The target is an ATP-grasp domain-containing protein from Eisenbacteria bacterium.

Target sequence: MPMPSSTIHLVKPNEEGSTFGLTIVHEWAALPAAFTEAARYGNEILIEAFIEGRELTVAVMGNRALPIVEIRPKSGFYDYEAKYTAGRSEYFCPADLPEPLAEQIRELGLKASQVLDCRGVTRVDFRLDARDRAWCLEVNTIPGMTPTSLVPMAAKAAGLSYEDVVQRMLDLAIEEARRRRLVVARP

Starting binder sequence: MDDEFELAREIRNIERQFERLGLFPYVEQIFKYLLEGWDDGDPDAARRIVKRIQRRLKKELEEAD

Predicted complex (target, then binder):
């Protein structure tokens, strides 16, 4: 399968928190120059795939995927500078997506959580490219849980209070403890 | 009686009940809800959450016996 034209790479020094020497590479031919620039700032170089598109997240509580949250930079496009400027993101929940696509993405979030055998509340982060393909970037098994975090935000869109989310987390923990008492022996 | 002392006692009781029920793997997430970030200044929400947890744990402990 050929790579989509929206696939790019972040080339950066393998050092925490630095933006020096960072290059966004849109073509393979530009990779050597990006590598040279990153090497000016460190001895180890990290190359990451970077997929352009809408940033989406799906919270999964047990076997239930919650409404999709879209994270946008306030400029209307994910901006690398906005990542380093506090307060430059907006949140939309439910994300403005055609329902068939939203259902597909929620299903992918649920499957990602199930494949990794996640048993509580997880958050699955996606990038949606220009061809409406969802790319799973990360599964967070200990997502932020303050009242303004993404999981409670998605839960609120589903009519669940913050207290309901806490109640569900507790119920899931108890179900897992009971299951372990019944299934601890090897198959 | 000081409301802060009563809340702290209730939280310690919840922690002991988590240990009794073997819920330790999930304690960190729940205590994040209890201990972190009531930025909106809704102290009654914290008390409601504690009461919900206490009710659920009491039921579970009674059924476990």
């Amino acid at each position: 399968m050929p790579m989509p034209s929206s696939t790019i790479h972040l080339v950066k020094p393998n050092e925490e928190g630095s933006t020096f020497g960072l290059t966004i590479v849109h073509e393979w031919a530009a990779l050597p120059a990006a590598f040279t620039e990153a090497a000016r700032y460190g001895n180890e170089i990290l190359i990451e795939a970077f997929i352009e598109g809408r940033e989406l997240t799906v919270a999964v509580m047990g076997n239930r995927a919650l409404p999709i949250v879209e994270i946008r930079p306030k400029s209307g496009f994910y901006d690398y500078e906005a990542k380093y400027t506090a307060g430059r993101s907006e949140y939309f929940c439910p994300a403005d997506l055609p329902e068939p696509l939203a259902e597909q993405i929620r299903e992918l979030g649920l499957k990602a959580s199930q494949v990794l055998d996640c048993r509580g509340v997880t958050r699955v982060d996606f990038r949606l490219d220009a061809r409406d393909r969802a790319w799973c970037l990360e599964v967070n098994t200990i997502p932020g849980m303050t009242p303004t975090s993404l999981v409670p935000m998605a839960a609120k869109a589903a009519g669940l209070s913050y207290e309901d989310v806490v109640q569900r987390m507790l119920d899931l923990a108890i179900e897992e403890a009971r299951r372990r008492r019944l299934v601890v022996a090897r198959p | 009686m000081d409301d802060e002392f009563e809340l702290a006692r209730e939280i310690r009781n919840i922690e002991r009940q988590f240990e009794r029920l073997g819920l330790f793997p999930y304690v960190e997430q729940i205590f994040k809800y209890l201990l972190e970030g009531w930025d909106d200044g809704d102290p009654d929400a914290a008390r409601r959450i504690v009461k919900r947890i206490q009710r659920r744990l009491k039921k579970e402990l009674e059924e476990a016996d």

All structures and binding effects described here are computed rather than measured.

## Mutant 1

Q: What does I49T do in the binder's third helix?

A: It is predicted to diminish binding. Ile49 lies against the target's Tyr162, Glu163 and Val166. The mutant cannot be placed reliably, but a shorter, more polar threonine probably covers this patch less well. The starting design remains the incumbent.

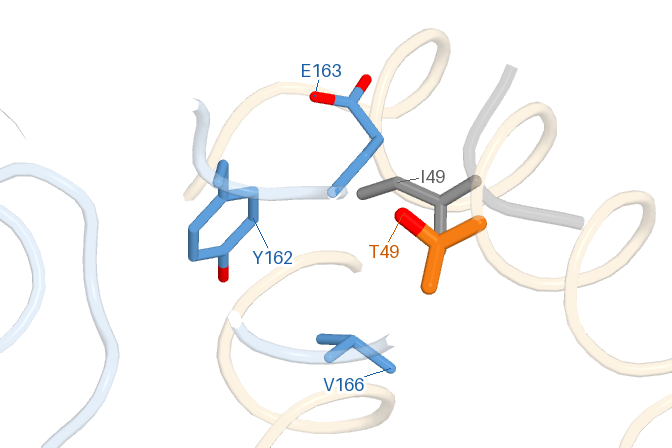
I49T beside the target's Tyr162, Glu163 and Val166, with the old side chain gray, the new one orange and target residues blue. These views use one predicted model apiece and draw its polar contacts as dashes; the discussion ignores those that don't recur across predictions.

## Mutant 2

Q: How does R56Q, in the same helix, fare?

A: Predicted binding diminishes sharply. Arg56 runs along the target's Leu170 and Ile174 and forms a salt bridge with Asp171, despite the like charge of Arg178 nearby. The mutant's position is uncertain, though neutral glutamine could not keep that bridge.

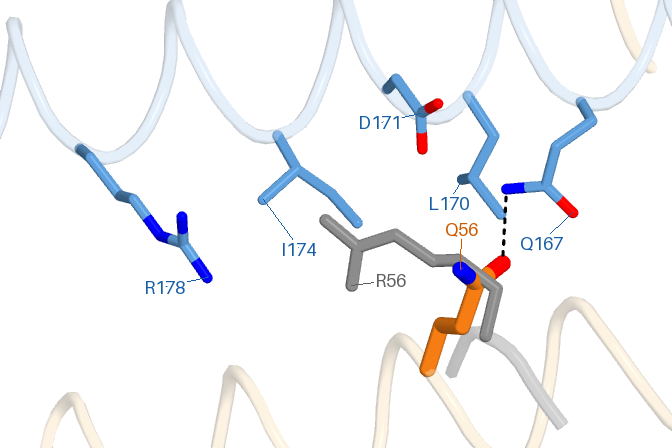
R56Q with the target's Leu170, Asp171, Ile174 and Arg178.

## Mutant 3

Q: What follows from A45K in the third helix?

A: The mutation is predicted to diminish binding greatly. Ala45 just grazes the target's Glu163. Lysine could in principle pair with that acid, but no dependable binding geometry emerges, perhaps because a long side chain lacks room.

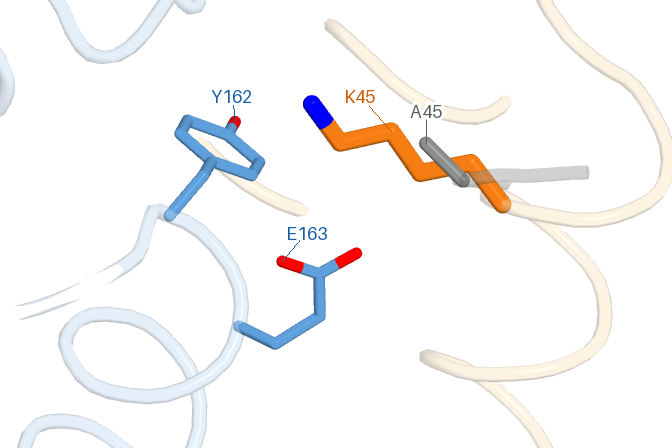
A45K near the target's Tyr162 and Glu163.

## Mutant 4

Q: What is the effect of Y33S in the binder's second helix?

A: Binding is expected to diminish. Tyr33 contacts the target's Met145, Tyr162, Val166 and Met169. Serine's contacts are unresolved, but its hydroxyl may suit these largely hydrophobic surroundings poorly.

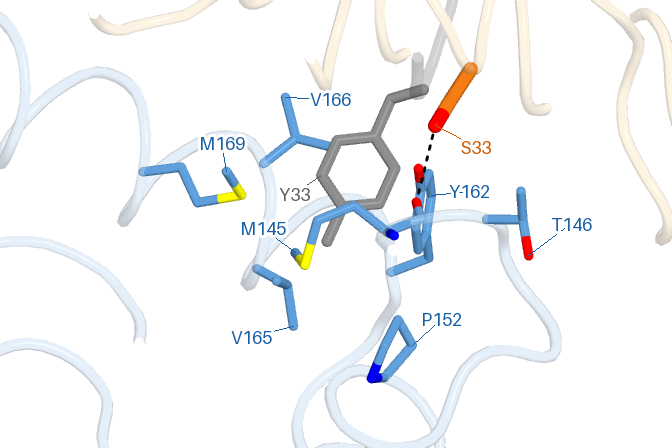
Y33S among the target's Met145, Tyr162, Val166 and Met169.

## Mutant 5

Q: How does the binder respond to L57M in its third helix?

A: With greatly diminished binding, by prediction. Leu57 only brushes the target's Leu170, and the methionine version has no trustworthy placement. So light a contact does not explain so large a loss.

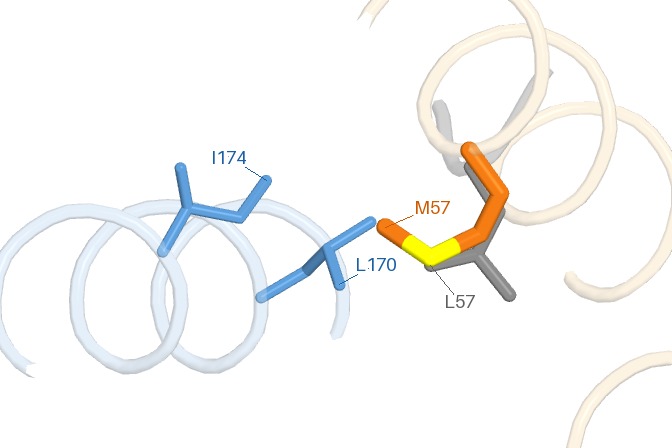
L57M near the target's Leu170 and Ile174.

## Mutant 6

Q: What happens with R56L?

A: This is predicted to diminish binding, though less than R56Q. The complex is uncertain. Leucine might retain some of Arg56's hydrophobic contact with the target's Leu170 and Ile174, but like glutamine it cannot form the salt bridge to Asp171.

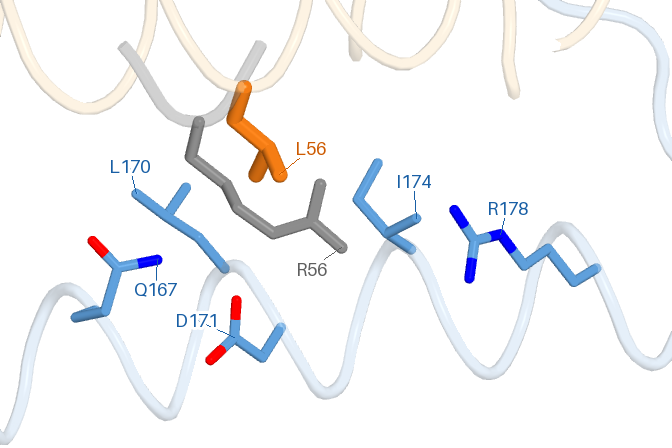
R56L with the target's Leu170, Asp171 and Ile174.

## Mutant 7

Q: What does R52K do in the third helix?

A: It diminishes predicted binding. Arg52 rests against the target's Glu163 and forms a salt bridge with Asp164. Lysine keeps the charge, so arginine's reach and broad hydrogen-bonding tip may matter, although the mutant's arrangement is unclear.

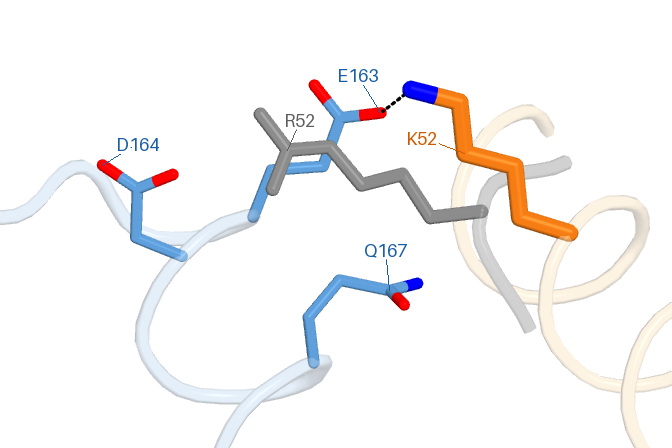
R52K facing the target's Glu163, Asp164 and Gln167.

## Mutant 8

Q: How does Q29L in the second helix compare with the incumbent?

A: Diminished binding is the prediction. Gln29 touches the target's Met169, which might seem to suit leucine, yet no reliable complex results. Losing an amide that can hydrogen-bond to nearby target backbone is a possible cause.

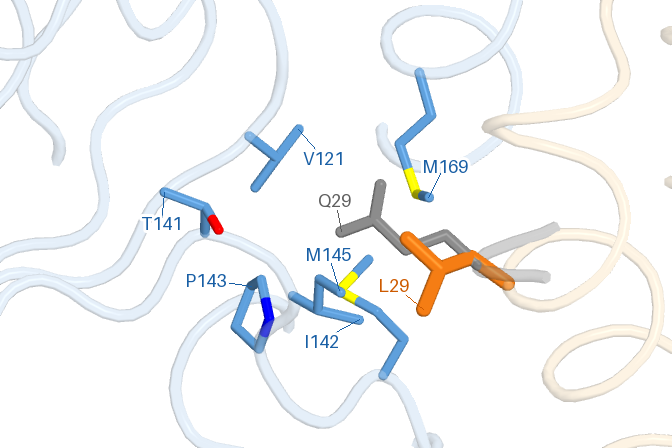
Q29L near the target's Val121, Thr141 and Met169.

## Mutant 9

Q: What comes of G22T, in the loop after the binder's first helix?

A: It is expected to diminish binding. Gly22 scarcely reaches the target's Ala177, and the mutant's placement is doubtful. The contacts say little, but glycine allows backbone turns that branched threonine resists.

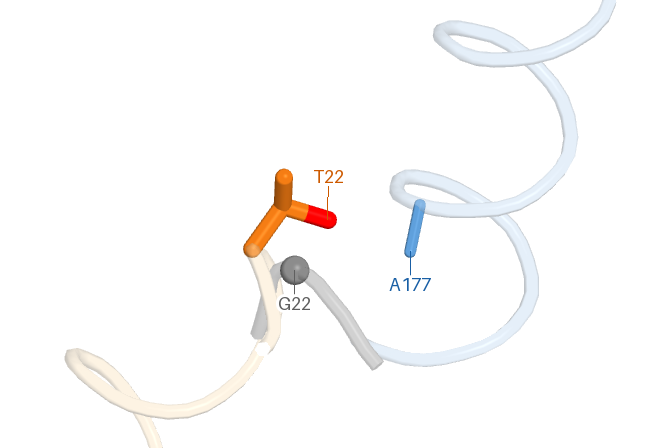
G22T beside the target's Ala177.

## Mutant 10

Q: What is the effect of Y33A?

A: It is predicted to boost binding, and this mutant becomes the incumbent. Ala33 keeps contact with the target's Met145, gives up Val166 and Met169, and makes a backbone hydrogen bond with Tyr162. Elsewhere, the binder's Tyr26, Gln29 and Lys32 gain contact with the target's Ala177, Val121 and Ile142 respectively, while binder Leu23 leaves Ala173.

Removing the ring may let the helix settle differently. Small size cannot be the whole story, given Y33S; alanine is also nonpolar and favors helices more than serine does.

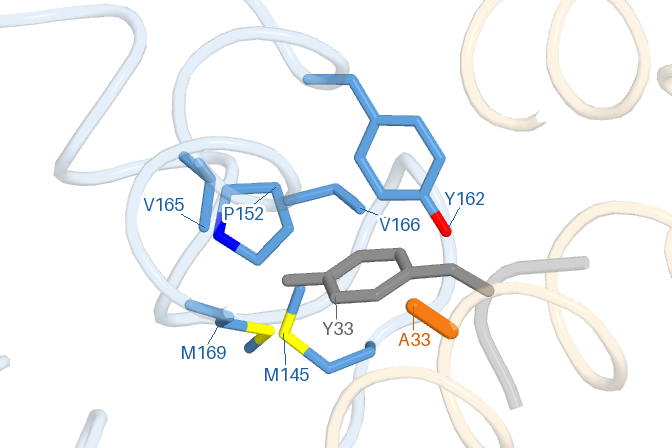
Y33A among the target's Met145, Tyr162, Val166 and Met169.

## Mutant 11

Q: What does G37S in the second helix do alongside Y33A?

A: A large boost in binding is predicted. Gly37 only skims the target's Tyr162, whereas Ser37 nestles against both Tyr162 and Pro147, although binder Glu36 stops packing against the target's Met145. Serine probably fills a small gap and may steady the helix. The new incumbent carries both mutations.

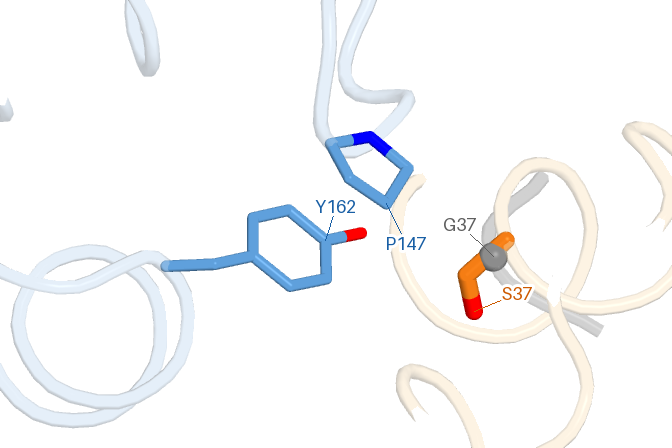
G37S with the target's Pro147 and Tyr162.

## Mutant 12

Q: How does I53L in the third helix fare?

A: Modelled binding diminishes greatly. Ile53 sits against the target's Val166 and Leu170, while leucine keeps only a faint touch on Leu170. Binder Arg52 picks up Val166, but binder Phe18, Gln29 and Lys32 lose the target's Leu170, Val121 and Pro143 respectively. These side chains are isomers, so shape seems decisive.

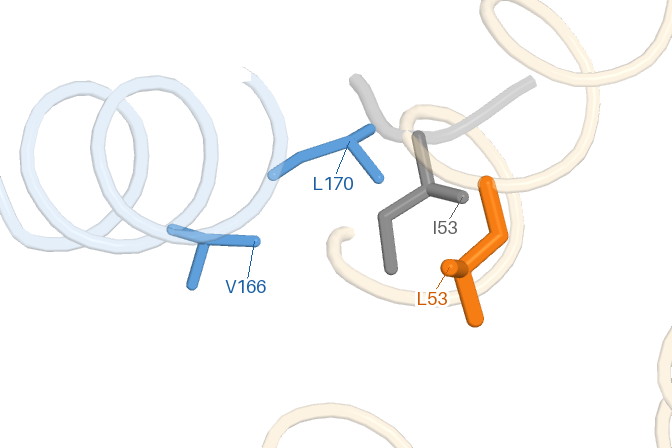
I53L facing the target's Val166 and Leu170.

## Mutant 13

Q: What follows from Y26W, in the loop before the binder's second helix?

A: It is predicted to diminish binding steeply. Tryptophan meets the same target residues as tyrosine: Ala173, Glu176, Ala177 and Arg180. However, binder Gln29 trades its hydrogen bonds to the target's Val121 and Thr141 backbone for bonds to the Ile142 and Pro143 backbone, and its packing moves from Val121 to Ile142. The larger ring may nudge the helix into a poorer position.

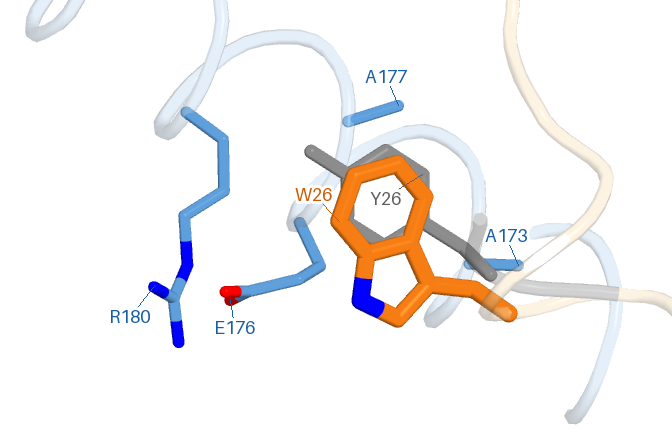
Y26W against the target's Ala173, Glu176, Ala177 and Arg180.

## Mutant 14

Q: What does I49T do with Y33A and G37S in place?

A: Here it is expected to diminish binding greatly. Thr49 keeps the target's Val166 but loses isoleucine's contacts with Tyr162 and Glu163, and binder Ala45 also parts from Tyr162. Both backgrounds suggest a need for the larger nonpolar side chain.

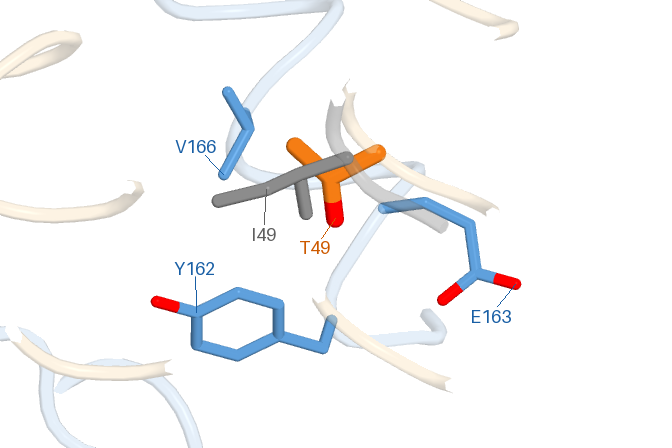
I49T in the Y33A and G37S background, with the target's Tyr162, Glu163 and Val166.

## Mutant 15

Q: What happens with L23I, in the loop between the binder's first two helices?

A: Predicted binding is essentially unchanged. Isoleucine keeps leucine's contact with the target's Ile174 and adds Ala177, so either shape seems to fit. The incumbent retains Leu23.

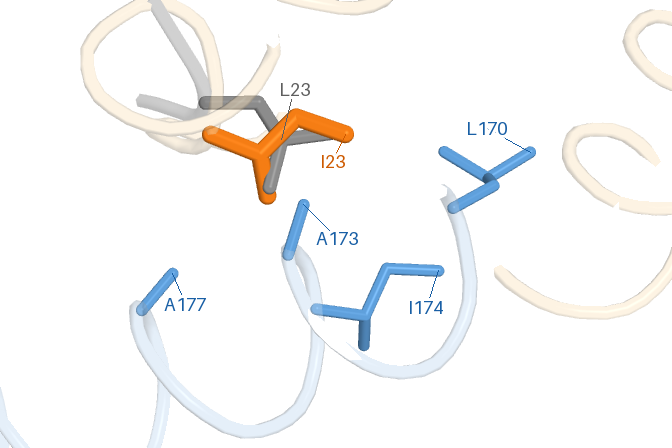
L23I near the target's Ile174 and Ala177.

## Mutant 16

Q: How does D40G in the second helix compare with the incumbent?

A: It is predicted to leave binding about the same. Asp40 leans on the target's Thr146, whereas glycine makes no lasting target contact, suggesting that this interaction contributes little. The incumbent keeps Asp40.

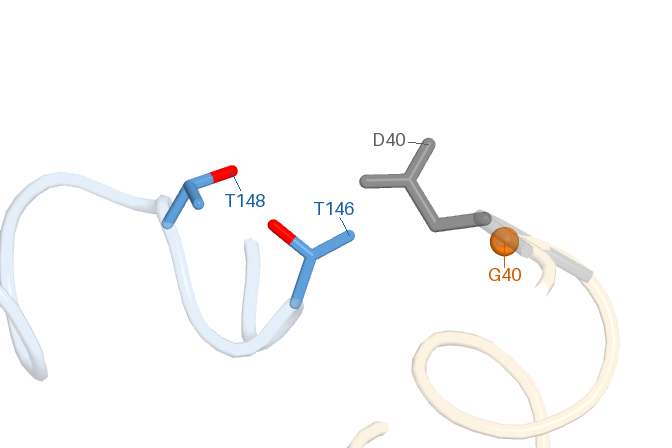
D40G near the target's Thr146 and Thr148.

## The final design

The best design is mutant 11, carrying Y33A and G37S. It is predicted to bind far better than the starting design, with a confidently modelled interface.

Final binder sequence: MDDEFELAREIRNIERQFERLGLFPYVEQIFKALLESWDDGDPDAARRIVKRIQRRLKKELEEAD

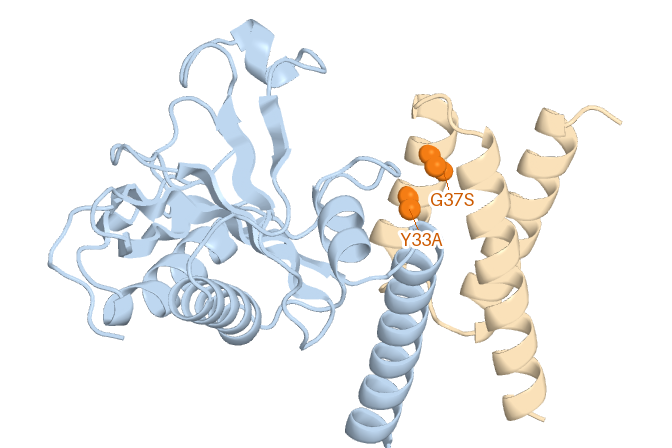
The final complex, with the target pale blue, the binder pale orange and the side chains that differ from the start as orange spheres.

## What the target wants

The predictions favor hydrophobic cover for the target's helix from Tyr162 to Ile174, supplied by binder Phe18, Ile30, Ile49, Ile53 and Leu57. Shape matters: isoleucine is preferred to threonine at 49 and to leucine at 53, and leucine to methionine at 57. Along the helix's acidic edge, binder Arg48, Arg52 and Arg56 pair with the target's Glu163, Asp164 and Asp171, and every replacement tried at 52 or 56 diminishes predicted binding. Binder Glu60 and Glu63 pair with the target's Arg178, though neither is tested.

Near the target's loop from Thr141 to Pro147, the predictions favor small binder residues, alanine at 33 and serine at 37, along with glutamine at 29 to hydrogen-bond with target backbone. They disfavor serine at 33 and larger replacements for binder Gly22, Tyr26 and Ala45. Binder positions 23 and 40 appear more forgiving.